Editing a nanobody against a DUF3887 domain

The target is a DUF3887 domain-containing protein from Mycobacteriaceae.

Target sequence: MLPDQVALATLDEIVRGDYPAAAADFNPTMQSLLPTQALQQSWDLYQQVFGAYQSHGVPENIQRGDVTVVNVPLQMTRRPGQFRLSVQPDGTVASLTFLKEGVPVP

Starting nanobody, numbered sequentially along the chain: DVQLVESGGGLVQPGGSLRLSCAASESIFRFPIMAWYRQGPGEQRELVAVISPTLGTLYADSVKGRFTISRDNAKNMVYLLMSNLRPEDTAVYYCNRNGKPPWGQGTQVTVSS

A model of the two together, with the target as the first chain:
Amino acid sequence: MLPDQVALATLDEIVRGDYPAAAADFNPTMQSLLPTQALQQSWDLYQQVFGAYQSHGVPENIQRGDVTVVNVPLQMTRRPGQFRLSVQPDGTVASLTFLKEGVPVP
Amino acid sequence: DVQLVESGGGLVQPGGSLRLSCAASESIFRFPIMAWYRQGPGEQRELVAVISPTLGTLYADSVKGRFTISRDNAKNMVYLLMSNLRPEDTAVYYCNRNGKPPWGQGTQVTVSS
Repeated sequence: MLPDQVALATLDEIVRGDYPAAAADFNPTMQSLLPTQALQQSWDLYQQVFGAYQSHGVPENIQRGDVTVVNVPLQMTRRPGQFRLSVQPDGTVASLTFLKEGVPVP
Repeated sequence: DVQLVESGGGLVQPGGSLRLSCAASESIFRFPIMAWYRQGPGEQRELVAVISPTLGTLYADSVKGRFTISRDNAKNMVYLLMSNLRPEDTAVYYCNRNGKPPWGQGTQVTVSS
């Protein structure tokens, strides 16, 4: 699956509340650091700050060595945000963040 | 089974600063999300700041640019540095890991001229 397809599928699963599905492609380190309960908490807290999810924009892919960083703009009811996912060459997810608008890729 | 104890509150003039501390009874390394909440007189408890690997640091609009959350896993501490305090910041402040009971006693911050 292409990196932006991984990111959009993961976002859809989070939005639907299917956190086990959203975590299915996490690499082993990510599975240990971000169990599904913690992923759910992160999304809930993000929405407390940014408001309820409304829609997403067009993904942007940024190559960082072997890893593809996918930025997905988020429209939320209070202010816009970003969903950021790093995809390894084997198709697994190495990082996942919910960010404010305008945070640059390191 | 983690006990969280808030401290560092007090009476301060507008424009002043305070640093709140949250001490954990055991390692907080296992809890990736830590947050500060506050409850003002006659108000509902509200989220103030969050720190986590997935969120970085996030702040409520009312405190953005004035408050800084941080954590020290080696010392089992979470901090809230509050600057440029306003009367509207008067509240009991709580640290918590999931936004649900049990809550600690909190620490009172009072900002008055």

All structures and effects on binding described here come from computational prediction of the interface, not from measurement.

1. T54A edits the binder's CDR2, where Thr54 lies against target Leu34 and Leu96, hydrogen-bonds to Ser42 and makes a backbone-to-backbone hydrogen bond with Phe98. Predicted binding goes up, and this variant becomes the reference. Ala54 gives up Ser42 and Leu96 but keeps Leu34 and the backbone bond, and now rests against Phe98. A methyl group may suit this largely nonpolar spot better than a branched, polar side chain.

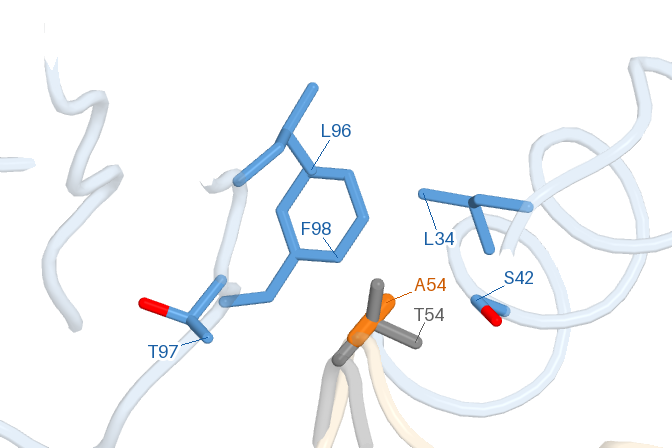
T54A with target Leu34, Ser42, Leu96 and Phe98, showing the old side chain in gray, the new one in orange and the target's residues in blue. Here and below, any dashes link polar atoms that lie close in one sampled model; the text goes by what most predictions agree on, which may be fewer bonds.

2. P53V changes the neighboring CDR2 residue, a proline that only grazes target Leu33, Leu96 and Thr97. The modeled grip tightens, and the reference now carries both Val53 and Ala54. Valine grazes the same residues, so the contacts do not explain the gain. Its branched, nonpolar shape may support the loop better.

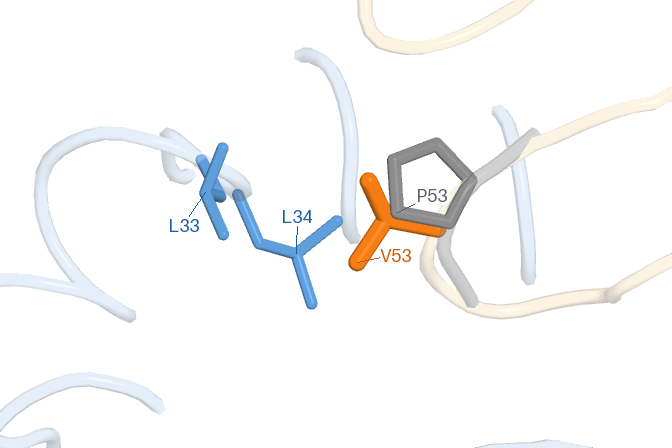
P53V with target Leu33 and Leu34.

3. N98I is in CDR3, where the binder's Asn98 just reaches target Gln41. This variant is predicted to underperform the reference, so Asn98 stays. Isoleucine makes fuller contact with Gln41, but a hydrocarbon is probably a poor partner for that polar amide.

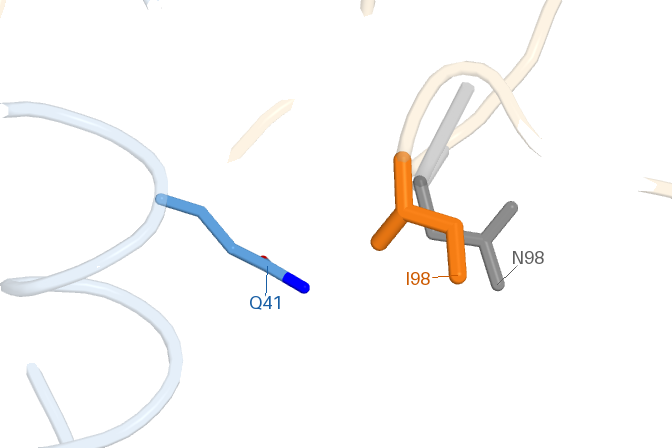
N98I with target Gln41.

4. L58I alters a CDR2 leucine that, in the reference, sits against Val49 and Phe50 of a target helix. The edit probably leaves the binder holding much less tightly, and it is dropped. Ile58 keeps Val49 but loses Phe50. Moving the branch nearer the backbone seems to take bulk away from where it meets the aromatic ring.

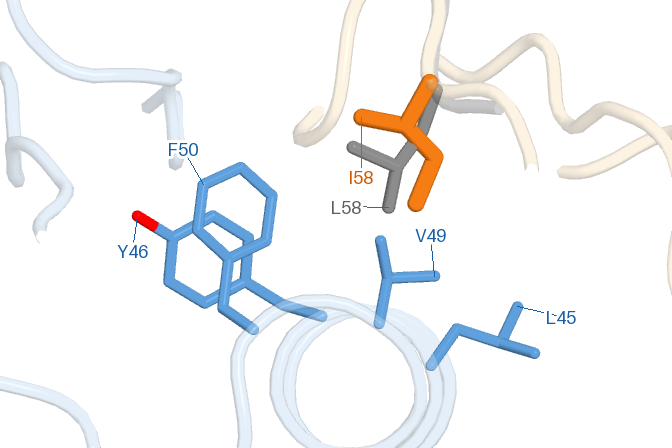
L58I with target Leu45, Tyr46, Val49 and Phe50.

5. A54L enlarges the binder's Ala54, which touches target Leu34 and Phe98 and shares the backbone bond with the latter. In the model it severely impairs binding, so alanine stays. Leucine keeps those interactions and adds target Leu39, Ser42 and Leu96. The extra contact likely reflects crowding in a space too small for it.

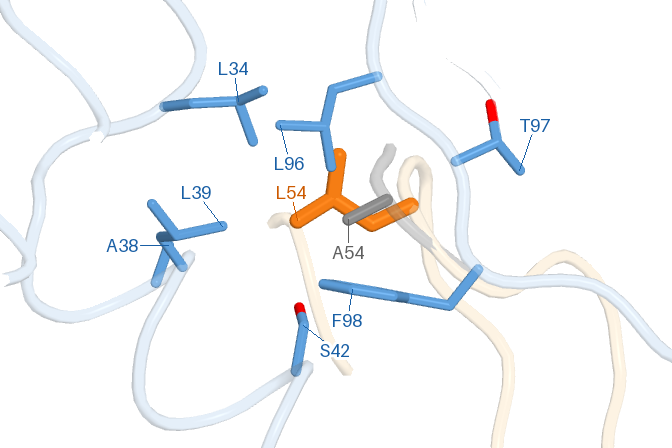
A54L with target Leu34, Leu39, Ser42, Leu96 and Phe98.

6. S52L replaces a CDR2 serine that only brushes target Ser42. Predicted binding falls sharply, and the reference is unchanged. The variant cannot be placed on the target with confidence, so there are no new contacts to read. There may simply be no room for leucine here.

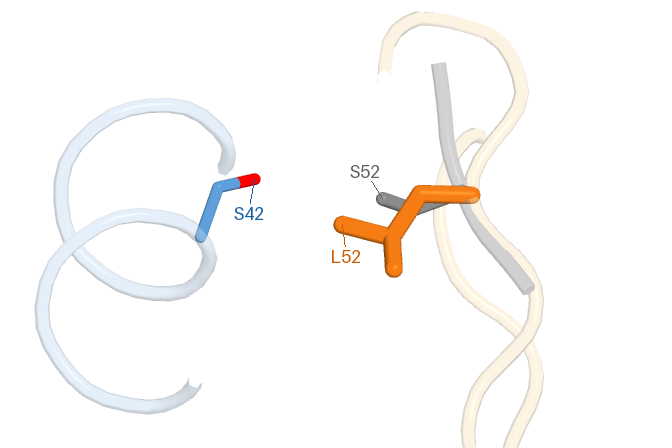
S52L with target Ser42.

7. L55Q changes the CDR2 leucine that nestles among target Ser42, Leu45, Tyr46 and Phe98. The computed grip loosens greatly, and Leu55 stays. No reliable binding arrangement emerges. Presumably an amide is costly to bury among these mostly hydrophobic side chains.

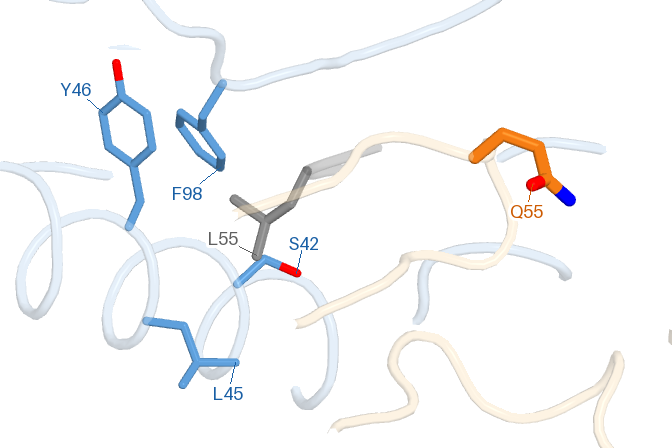
L55Q, laid onto the earlier design's pose, with target Ser42, Leu45, Tyr46 and Phe98.

8. L55I puts leucine's isomer into that same site, between target Ser42, Leu45, Tyr46 and Phe98. The binder bearing it is predicted to fall far short of the reference, and the edit is dropped. Ile55 retains only Ser42. With size and hydrophobicity essentially unchanged, the loss points to shape.

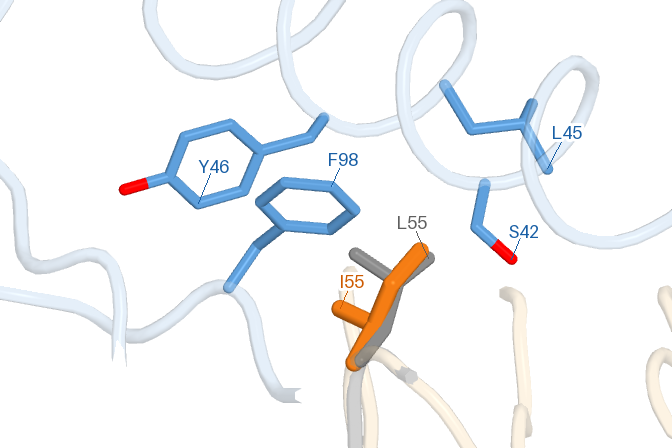
L55I with target Ser42, Leu45, Tyr46 and Phe98.

9. S52T adds a methyl group to the binder's Ser52, which is in marginal contact with target Ser42. It is expected to leave the binder attached much less tightly, so it is not kept. Threonine touches Ser42 just as lightly, which explains little. Taken with the leucine variant, the result suggests that added bulk disturbs the loop here.

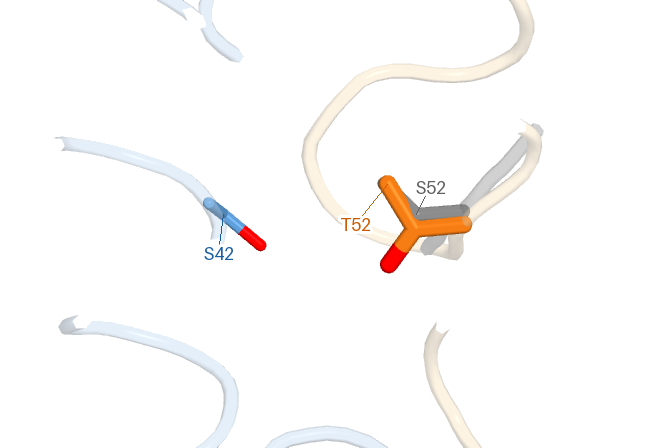
S52T with target Ser42.

10. A54N puts an amide in place of the binder's alanine beside target Leu34 and Phe98. As modeled, it badly impairs binding, and Ala54 stays. The prediction settles on no dependable complex. Asparagine is plausibly both too large and too polar for the spot.

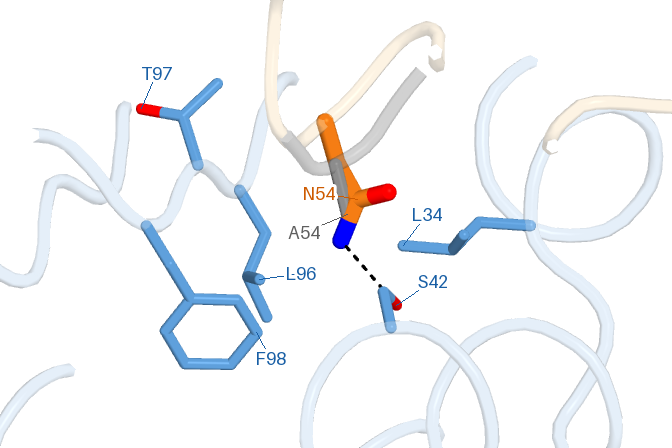
A54N with target Leu34, Ser42, Leu96 and Phe98.

11. Y59F removes the hydroxyl from CDR2's Tyr59, which only skims target Val49. Predicted binding stays about where it was, and the reference keeps tyrosine. Phenylalanine skims Val49 in the same way, so the hydroxyl seems to matter little at this edge of the interface.

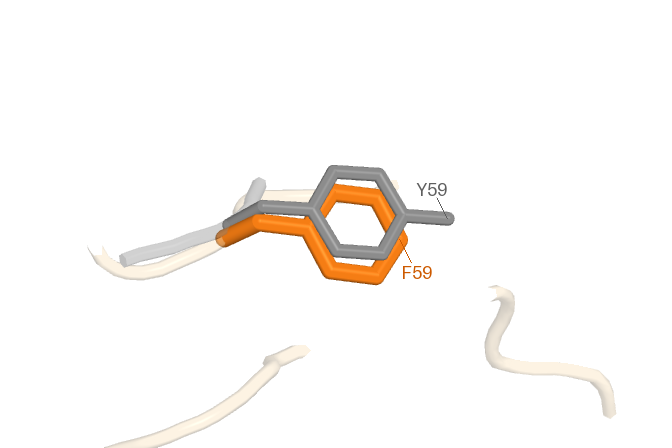
Y59F, with no target residue close enough to be drawn.

12. V53A trims the binder's Val53, which lightly touches target Leu33, Leu96 and Thr97. The modeled grip loosens considerably, and valine stays. Alanine reaches only Thr97. Since both proline and alanine fare worse than valine, its particular nonpolar bulk probably matters, either near the target's leucines or in shaping the loop.

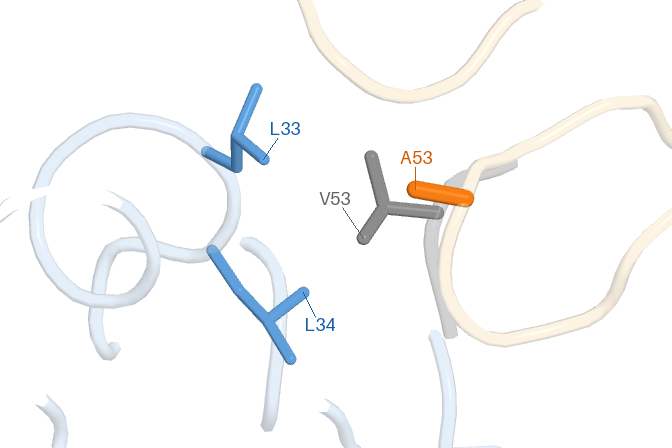
V53A with target Leu33 and Leu34.

13. A54G removes the methyl group with which the binder's Ala54 meets target Leu34 and Phe98. The variant is computed to do far worse than the reference and is discarded. Its position on the target is uncertain. Glycine likely leaves a gap and makes the backbone more flexible just where it must bond to the target's strand.

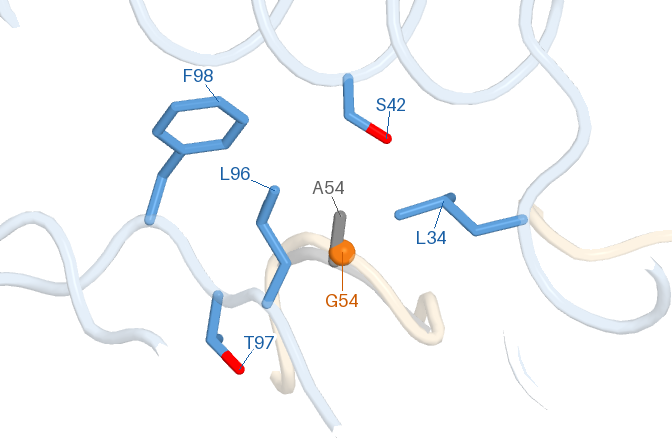
A54G with target Leu34, Ser42, Leu96 and Phe98.

14. I33G strips the side chain from CDR1's Ile33, which leans on Ala38 and Gln41 of the target helix. By prediction, the binder holds on far less tightly, so Ile33 is retained. No trustworthy complex is found. The isoleucine probably braces the binder against the helix, and it may also steady its own loop.

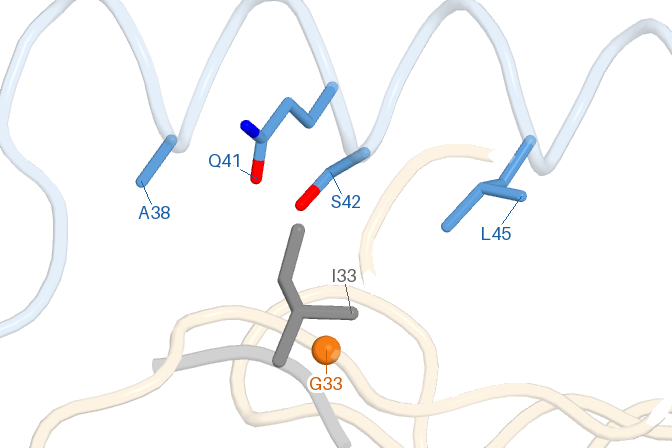
I33G with target Ala38, Gln41, Ser42 and Leu45.

15. L55V shortens the binder's leucine in the site lined by target Ser42, Leu45, Tyr46 and Phe98. In the model it strongly impairs binding, and leucine stays. Valine keeps the aromatic residues but loses Ser42 and Leu45. Like isoleucine, it branches next to the backbone and apparently cannot meet all sides of the site at once.

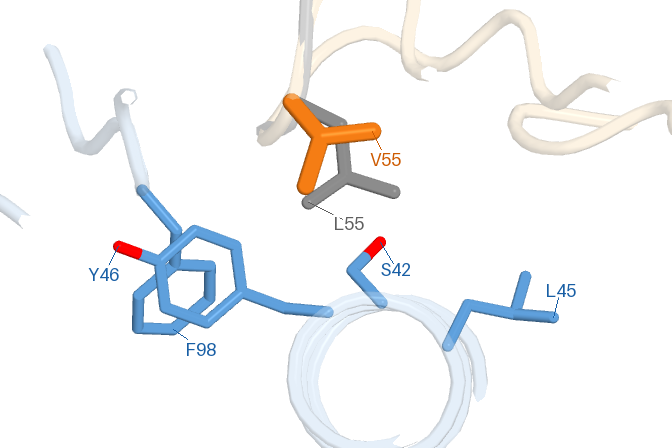
L55V with target Ser42, Leu45, Tyr46 and Phe98.

16. A54T restores the binder's original threonine, now beside Val53, in place of the alanine touching target Leu34 and Phe98. Predicted binding goes down, so Ala54 stays. Threonine keeps Leu34 and the backbone bond, regains Leu96 and the hydrogen bond to Ser42, and no longer rests against Phe98. The binder's Ile33 also picks up target Ser42. These gains apparently do not make up for alanine's better fit.

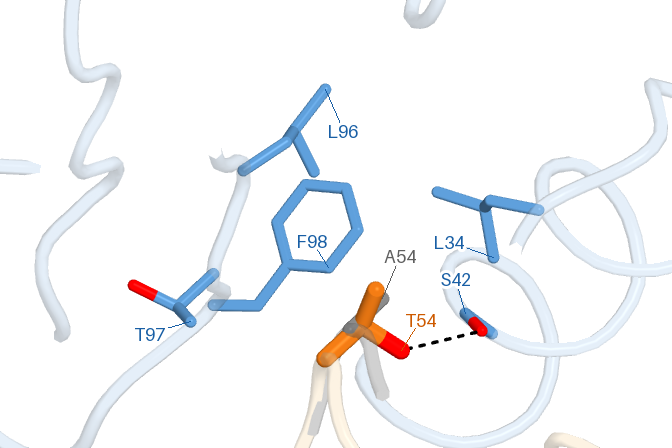
A54T with target Leu34, Ser42, Leu96 and Phe98.

17. S52A takes the hydroxyl off the binder's Ser52, which only just meets target Ser42. The predicted grip tightens greatly, and this variant becomes the reference. Ala52 has no persistent contact with the target, so the benefit is probably indirect. With leucine and threonine both faring so badly, a smaller, nonpolar residue may let CDR2 settle more comfortably.

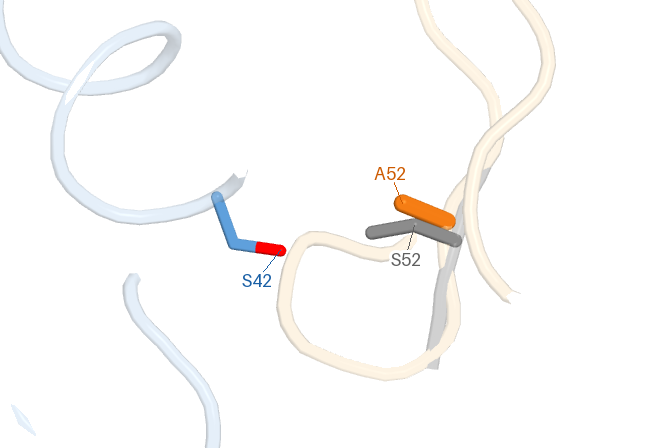
S52A with target Ser42.

The best design overall combines S52A, P53V and T54A. It has a confidently modeled interface and is predicted to bind far better than the starting nanobody.

Final sequence: DVQLVESGGGLVQPGGSLRLSCAASESIFRFPIMAWYRQGPGEQRELVAVIAVALGTLYADSVKGRFTISRDNAKNMVYLLMSNLRPEDTAVYYCNRNGKPPWGQGTQVTVSS

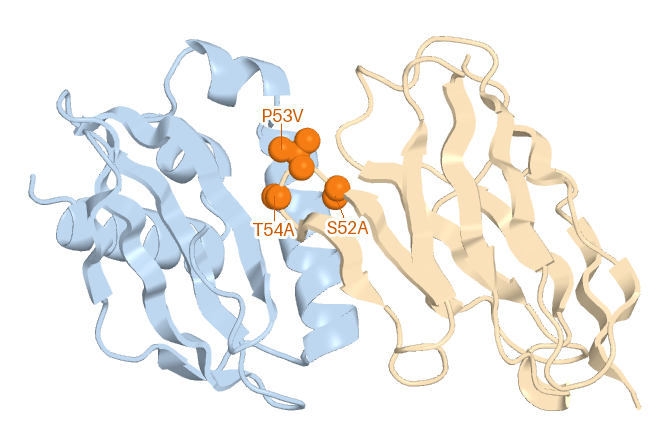
The whole final complex, with the target in pale blue, the binder in pale orange and the side chains that differ from the start as orange spheres.

What the predictions favor against this target is a closely fitted, nonpolar CDR2 that bridges the helix around target Leu45 and the strand at target Phe98. Binder position 55 wants leucine, which meets target Ser42, Leu45, Tyr46 and Phe98 together, and position 58 prefers leucine to isoleucine for reaching target Phe50. Position 54 wants alanine, against target Leu34 and with its backbone bonded to target Phe98. Alanine at 52 and valine at 53 are favored despite making little direct contact.

Outside CDR2, the models favor keeping Ile33 against target Ala38, Gln41 and Leu45. In the final complex, the binder's Pro32 also meets target Ala38, its Leu47 and Val50 cover target Leu45, and its Asp61 forms a salt bridge with target Arg79, which has the like-charged binder Lys64 nearby. Those positions were not varied, so their contributions are untested.

The predictions argue against added bulk at binder positions 52 and 54, glycine at 33 or 54, alanine at 53, isoleucine at 58 or 98, and polar or beta-branched replacements for Leu55. Extra contacts alone are a poor guide here, and side-chain size and shape appear to count for more.